# Fitting a minibinder to a carboxymuconolactone decarboxylase-like protein

The surface this binder covers is mostly helical, with a few adjoining loops, and it mixes small polar, hydrophobic and charged side chains. It belongs to a carboxymuconolactone decarboxylase-like domain-containing protein from Actinomycetota.

Target sequence: MITPPTPGPNSTPRLDFDALVPRFSSAMSRLDAVAGLGLEPSLRELVRLHASTINGCAYCIDMHAKDARAGGETQQRLDALPAWRETDWFSPREQAAFALTEAVTVLTDGHVPADVFDAAAQQFAPDELAQLISLLVTINAWNRIGVTTRCWEPGSYEPAS

Starting binder, 63 residues: SLVMDGNKLYARLKRNPDNADFYIEVQQFLIDQAEKQGDEEAVRRLREVKQMMIEERDRVRRQ

The predicted pose of the binder on its target:
């Protein structure tokens, strides 16, 4: 039996973001609704999870891991995602997306090198690539809100299905 | 698939009805995309969901 962790200073909310700026939160929900349209659901969750891990957003990590598993993703692929380069478990399309995820998320560490962008352009049609970029921008924005404000308790998300 | 994306927009509308007009607009964009692809089945299904979205918006606004 695993007991729940005792609440501590790391999980204490700093600012009730959604209550204080509800129009901004509503606009974020609109962006989320159109981010990644047409991309396969598994890829969207893996990209969201990868960005969330890089940014250290515990709420987002928990949410997107749950959604990925609910969509049929294997635990093996989820566990290995941070080390995707060392496996053959991800398609070339997935690998290109993960490299772009890293470059966009850690933006100042190379400003999205041309070879990373070009590799993504080989795997994604222009419309698909624009949707992938929209997904990356949107998840990074969510990560920043969560990490800054701690307004969402890690583990509280329940998948709808 | 475009149909799956449309179903998600309906679910979003139910959770956040203040954004209903926006989600309905995106649903129309999905219909237009399905028409460009010649996917008549997707067009039909997306239109059905759009009508459900409109009805839900109107129902909430009457409350």
């Amino acid at each position: 039996m695993i007991t729940p962790p005792t609440p501590g200073p790391n999980s204490t909310p700093r600012l009730d973001f959604d209550a204080l700026v509800p129009r901004f939160s509503s606009a974020m929900s609109r962006l989320d609704a159109v981010a990644g349209l047409g991309l396969e659901p598994s890829l969207r969750e893996l990209v969201r999870l990868h960005a969330s891990t890089i940014n250290g957003c515990a709420y987002c990590i928990d949410m997107h891991a749950k959604d990925a598993r609910a969509g049929g993703e294997t635990q093996q692929r989820l566990d290995a995602l941070p080390a995707w380069r060392e496996t053959d478990w991800f398609s070339p399309r997935e690998q290109a997306a993960f490299a772009l995820t890293e470059a966009v998320t850690v933006l100042t560490d190379g400003h999205v090198p041309a070879d990373v962008f070009d590799a993504a352009a080989q795997q994604f049609a222009p419309d698909e690539l624009a949707q992938l970029i929209s997904l990356l921008v949107t998840i990074n924005a969510w990560n920043r809100i969560g990490v800054t404000t701690r307004c969402w308790e890690p583990g509280s998300y329940e998948p709808a299905s | 698939s475009l149909v799956m994306d449309g179903n998600k927009l309906y679910a979003r509308l139910k959770r956040n009805p203040d954004n209903a007009d926006f989600y309905i607009e995106v649903q129309q964009f999905l219909i237009d995309q399905a028409e460009k692809q010649g996917d008549e089945e997707a067009v039909r299904r997306l239109r059905e969901v759009k009508q459900m979205m409109i009805e839900e918006r109107d129902r909430v606004r009457r409350q």

Every structure and binding effect described here is computed, not measured. Each mutant is built on the current lead, initially the starting binder, and its changes carry forward only if it ranks higher.

## 1. What does Arg12Leu do in the binder's first helix?

Predicted binding is weaker. The change removes a positive charge, but neither the starting binder nor this mutant can be placed reliably on the target, so contacts offer no explanation.

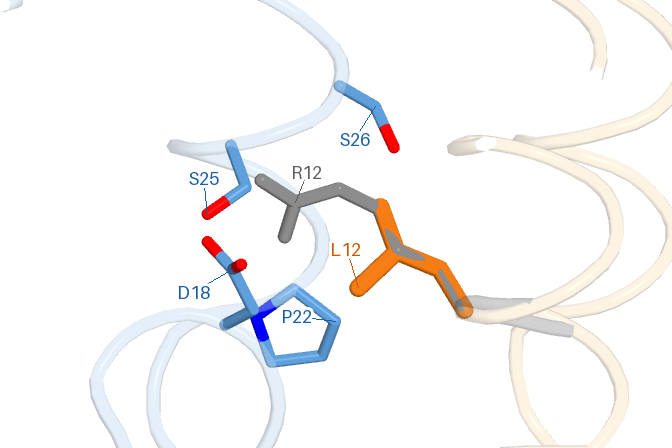
Arg12Leu, with the old side chain gray, the new one orange, and target Asp18, Pro22, Ser25 and Ser26 blue. Dashes in these pictures mark polar contacts in a single prediction; some don't hold up in repeat predictions, and the text doesn't count them.

## 2. How does Val26Trp fare in the second helix?

It is inferior by the score. A small branched side chain becomes a bulky double ring, and the binder's placement remains uncertain.

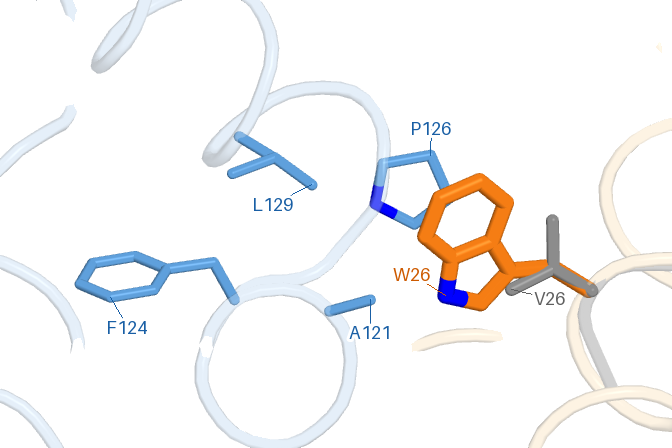
Val26Trp with target Ala121, Phe124, Pro126 and Leu129.

## 3. What happens with Leu9Ser and Asn16Ser together?

The pair reduces predicted binding. Serine replaces a hydrophobic residue in the first helix and an amide in the following loop, and their effects cannot be separated.

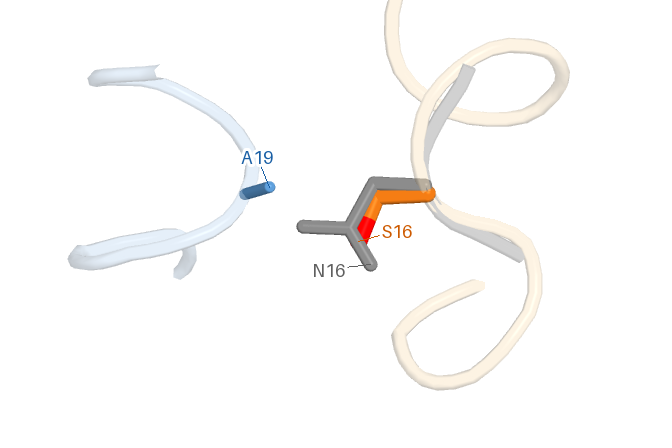
Asn16Ser with target Ala19.

## 4. What about Lys8Glu with Tyr23Thr?

Predicted binding is weaker. One change reverses a charge on the first helix and the other removes a ring from the second, with no dependable model of the complex to interpret either.

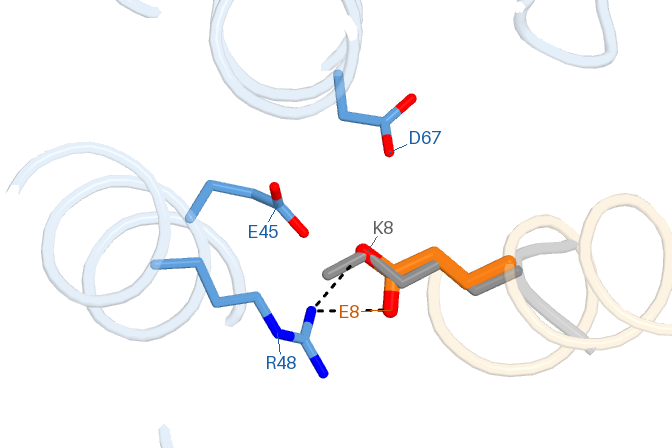
Lys8Glu with target Glu45, Arg48 and Asp67.

## 5. How does the second helix take Tyr23Trp and Leu30Pro?

This mutant is inferior by the score. Proline tends to disrupt helices, a plausible cause, though it is not tested alone.

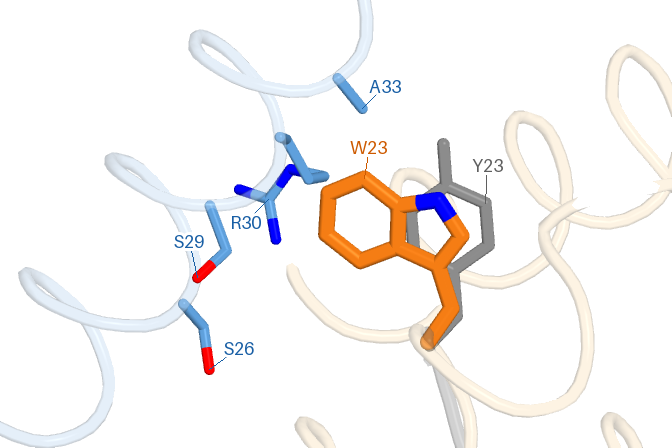
Tyr23Trp with target Ser26, Ser29, Arg30 and Ala33.

## 6. Where does Val26Tyr rank?

It falls below the current lead in predicted binding. Both large aromatics tried here trail valine, suggesting limited room, although no reliable contacts confirm that.

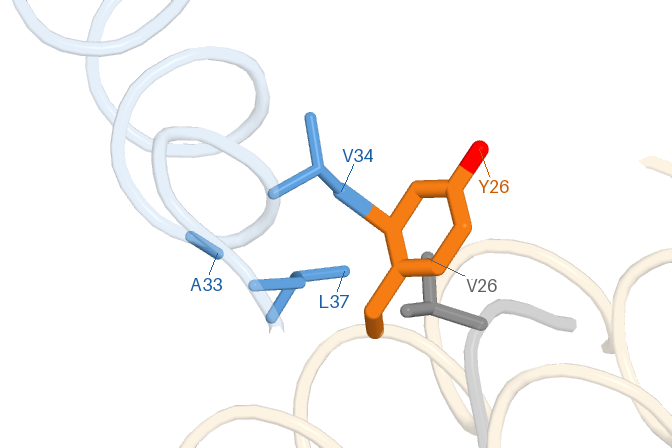
Val26Tyr with target Ala33, Val34 and Leu37.

## 7. What comes of pairing Phe22Glu with Tyr23Trp?

Predicted binding is reduced. The second helix trades one ring for an acid and enlarges the next, but how either meets the target is unresolved.

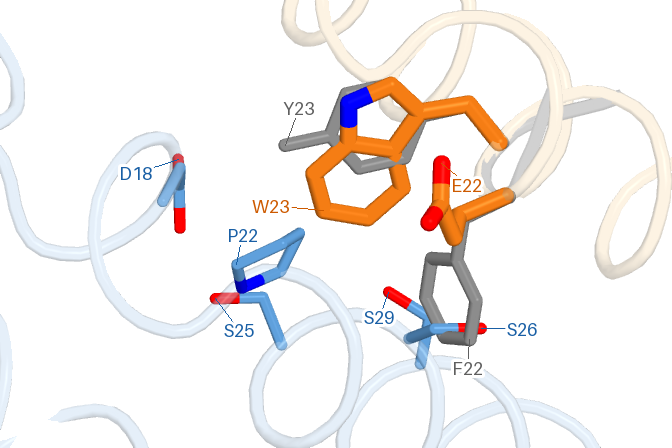
Phe22Glu and Tyr23Trp with target Asp18, Pro22, Ser25, Ser26 and Ser29.

## 8. What does Phe29Lys do?

Predicted binding is far stronger, and this mutant becomes the current lead. The binder now has a well-defined place on the target. Yet its new lysine, on the second helix, only grazes target Leu37, so direct contact hardly explains the gain. Perhaps a flexible, charged side chain suits a partly exposed position where phenylalanine favors competing arrangements.

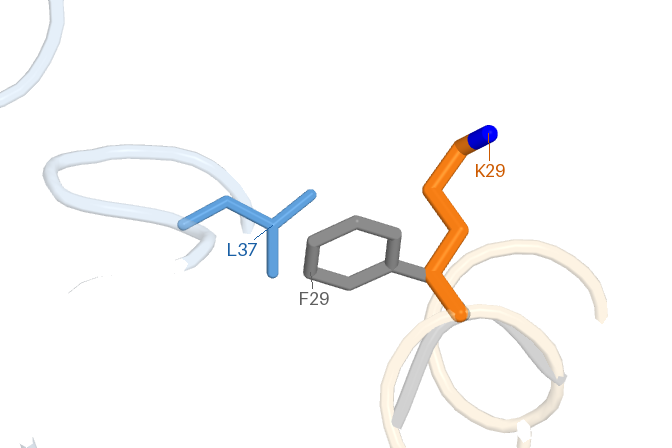
Phe29Lys with target Leu37.

## 9. How does Leu2Glu affect the start of the first helix?

It weakens predicted binding. The binder's leucine brushes target Pro41, whereas glutamate holds no lasting contact, plausibly because a charge is a poor partner for proline's nonpolar ring. Binder Gln33 also stops resting on target Gly38, and new contacts from binder Met4, Arg12 and Tyr23 do not compensate.

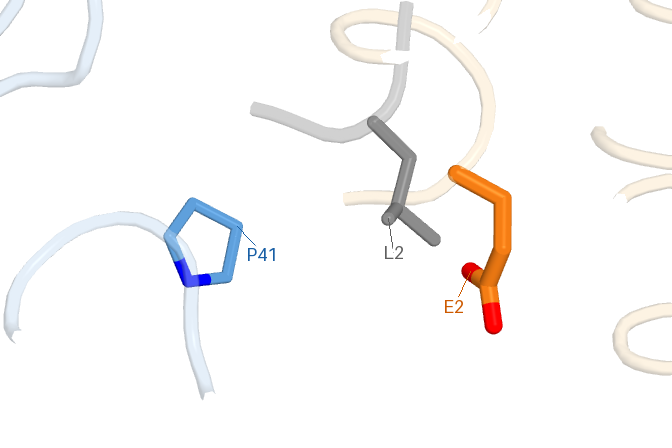
Leu2Glu with target Pro41.

## 10. What is the effect of Lys8Met?

Predicted binding is much weaker. Binder Lys8 forms salt bridges with target Glu45 and Asp67, despite the like charge of target Arg48 nearby. Methionine is similarly long but neutral, and with it the binder's placement becomes uncertain again. The charge appears to anchor the first helix.

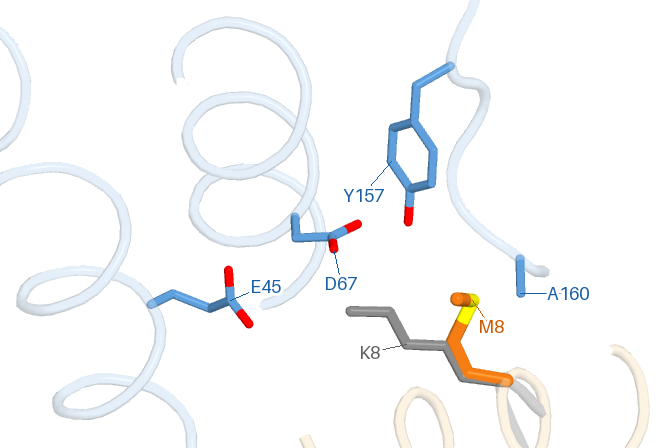
Lys8Met with target Glu45, Asp67, Tyr157 and Ala160.

## 11. Does Tyr23Phe make a difference?

Yes, predicted binding is reduced. Either ring lies against target Ala33, so the contacts do not explain the loss. The tyrosine hydroxyl, the only chemical difference, may suit the polar groups nearby.

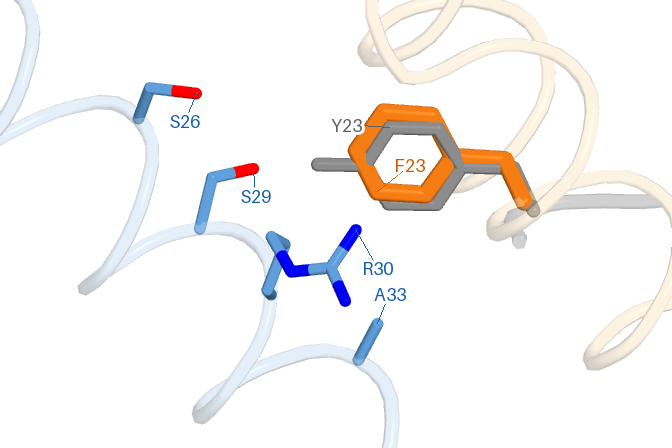
Tyr23Phe with target Ser26, Ser29, Arg30 and Ala33.

## 12. How does Leu2Tyr compare?

Predicted binding is essentially unchanged, so the current lead keeps leucine. Tyrosine sits more fully against target Pro41, while binder Gln33 loses its packing against target Gly38. The two effects may cancel.

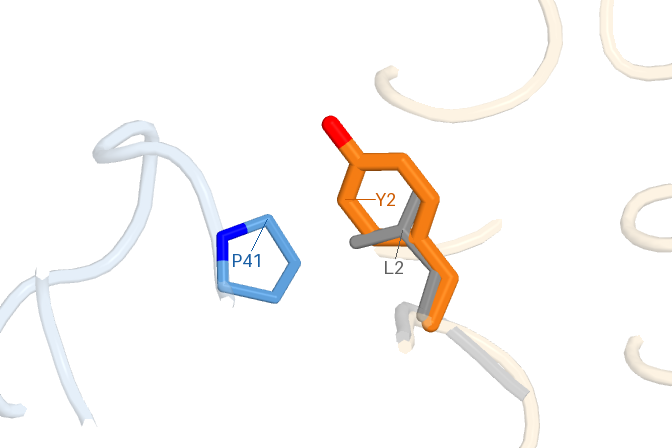
Leu2Tyr with target Pro41.

## 13. What follows from Arg12Ala?

Predicted binding is improved, and the change carries forward. Arginine in the first helix lies against target Asp32 and forms a salt bridge with it, while alanine merely skims target Ser29. However, binder Phe22 now reaches target Ala33, and binder Tyr23 hydrogen-bonds to target Ser29.

A small side chain may let its neighbors settle closer, outweighing the lost salt bridge. That would also fit the earlier result with the bulkier leucine.

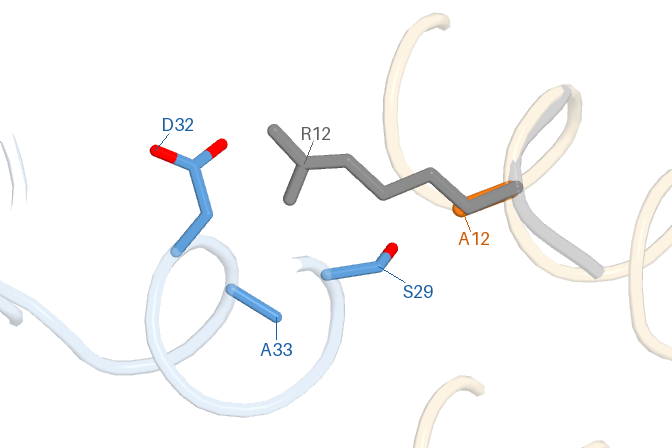
Arg12Ala with target Ser29, Asp32 and Ala33.

## 14. Where does Leu2Gly land?

It is far inferior by the score. In the current lead, binder Leu2 rests on target Pro41, and glycine has no side chain to take its place. Binder Gln33 also loses its hydrogen bond and packing with target Gly38, and binder Phe22 leaves target Ala33. Glycine's flexibility may loosen the helix as well.

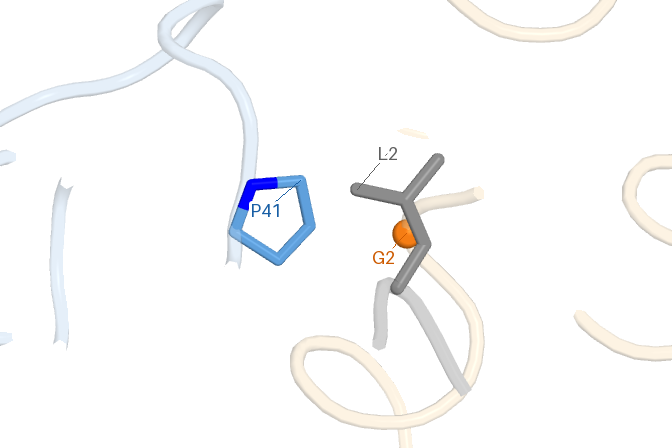
Leu2Gly with target Pro41.

## 15. What do Asn7Phe and Asn16Phe do together?

They greatly improve predicted binding, and both join the current lead. In the first helix, binder position 7 trades a hydrogen bond to the backbone of target Ser161 for packing against target Ala160 and Ser161. In the loop, position 16 gives up a hydrogen bond to target Ser26 and lays a ring across target Ser25, Ser26 and Ser29.

Binder Arg15 gains a salt bridge with target Asp18, though binder Phe22 loses target Ala33. Broad rings may offer more than exposed hydrogen bonds, which compete with water, but this mutant cannot apportion the credit.

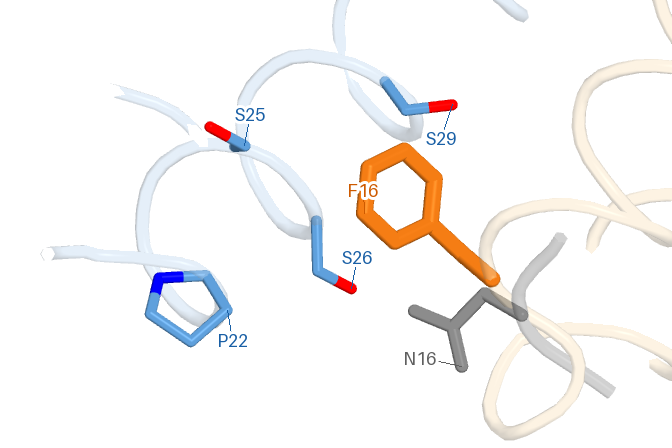
Asn16Phe with target Pro22, Ser25, Ser26 and Ser29.

## 16. How does the loop respond to Phe16Ala?

Predicted binding is weaker. Where the ring covers the target's serine patch, alanine only brushes Ser26. Binder Phe22 regains target Ala33, but binder Phe7, Arg15 and Tyr23 lose their respective links to target Ala160, Asp18 and Ser29. The ring thus seems to contribute in its own right, perhaps also by steadying those contacts.

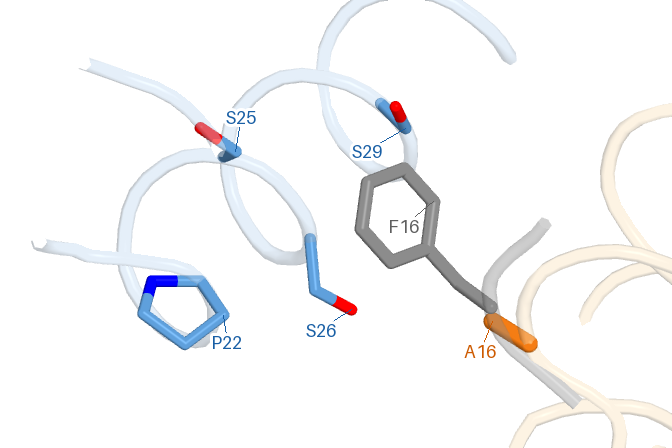
Phe16Ala with target Pro22, Ser25, Ser26 and Ser29.

## 17. Does Lys29Arg matter?

Predicted binding stays about the same, and lysine is retained. Both side chains lean on target Leu37, and both offer a long hydrocarbon stem with a positive tip, which probably makes them interchangeable here.

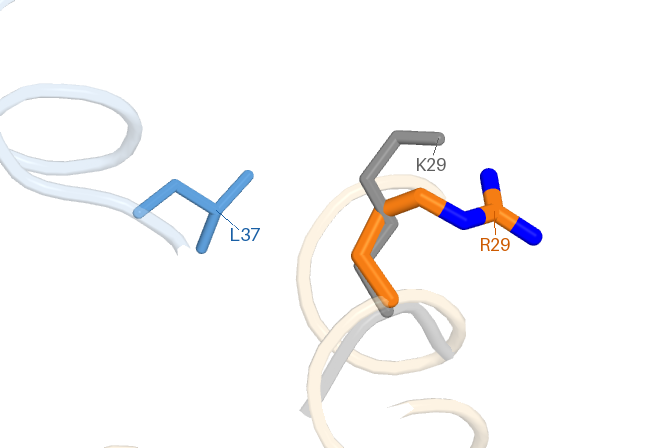
Lys29Arg with target Leu37.

## 18. What results from Asn19Asp with Phe22Glu?

Predicted binding is sharply reduced. In the binder's loop, aspartate keeps a hydrogen bond to target Ser26 but loses asparagine's additional bond to that residue's backbone. Glutamate at binder position 22 gains a salt bridge with target Arg30 but gives up phenylalanine's contact with target Val34. Binder Lys29 also parts from target Leu37. The new charge pair apparently cannot repay these losses.

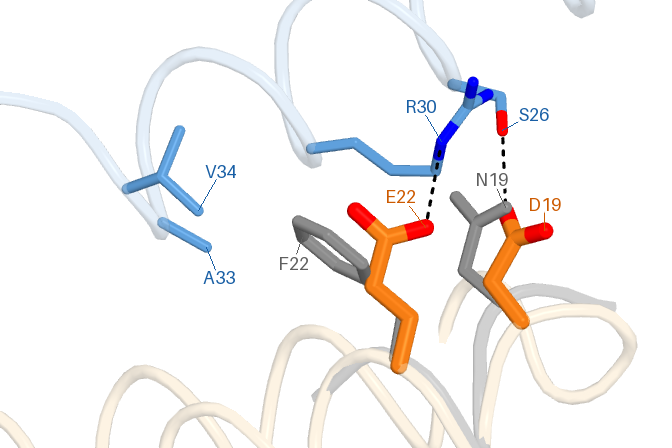
Asn19Asp and Phe22Glu with target Ser26, Arg30, Ala33 and Val34.

## 19. How do Asn19Thr and Phe22Met fare?

This pair is far inferior by the score. Both new side chains still touch target Arg30, but threonine makes no hydrogen bond to target Ser26, and methionine misses target Val34. Binder Lys29 again loses target Leu37. With no charge added this time, lost hydrogen bonding and fit are likely causes, though neither change is isolated.

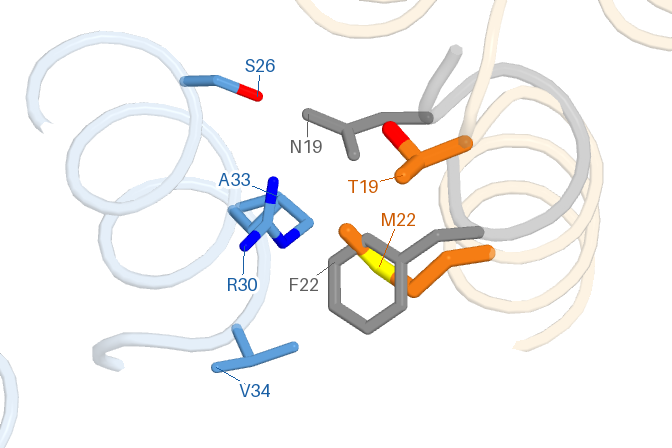
Phe22Met and Asn19Thr with target Ser26, Arg30, Ala33 and Val34.

## What does this target want from a binder?

The best design in the series is mutant 15, which carries Asn7Phe, Arg12Ala, Asn16Phe and Phe29Lys. Its predicted binding is far stronger than the starting binder's, and its interface is modelled with confidence.

Its sequence: SLVMDGFKLYAALKRFPDNADFYIEVQQKLIDQAEKQGDEEAVRRLREVKQMMIEERDRVRRQ

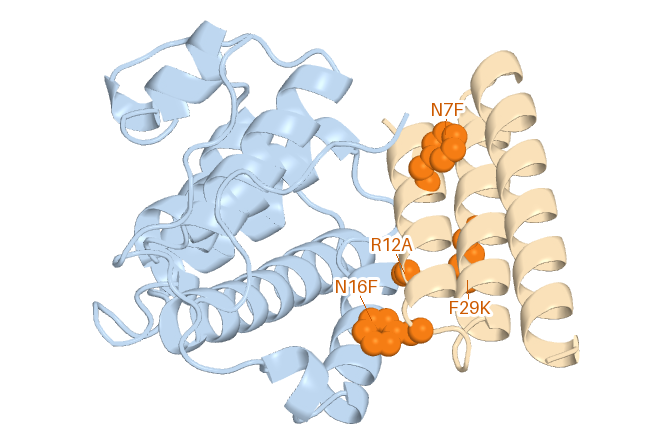
The whole final complex, with the target pale blue, the binder pale orange, and side chains that differ from the start as orange spheres.

On the binder's first helix, the predictions favor lysine at position 8, bridging target Glu45 and Asp67, leucine or tyrosine at 2 against target Pro41, and a small alanine at 12. Binder Asp5 and Arg15 add salt bridges to target Arg44 and Asp18, while Phe7, never tested alone, covers the end of the target chain.

In the binder's loop, they favor phenylalanine at 16 over the target's serines. Binder Asn19 and Phe22 are best kept as a pair, the amide bonding to target Ser26 and the ring resting on target Arg30 and Val34. Further along the second helix, the preferred residues are tyrosine at 23 for target Ser29 and Ala33, compact valine at 26, and lysine or arginine at 29 beside target Leu37.

The predictions argue against removing the charge at binder position 8, placing glycine or glutamate at 2, shrinking 16, dropping the hydroxyl at 23, or putting an aromatic ring at 26 or 29.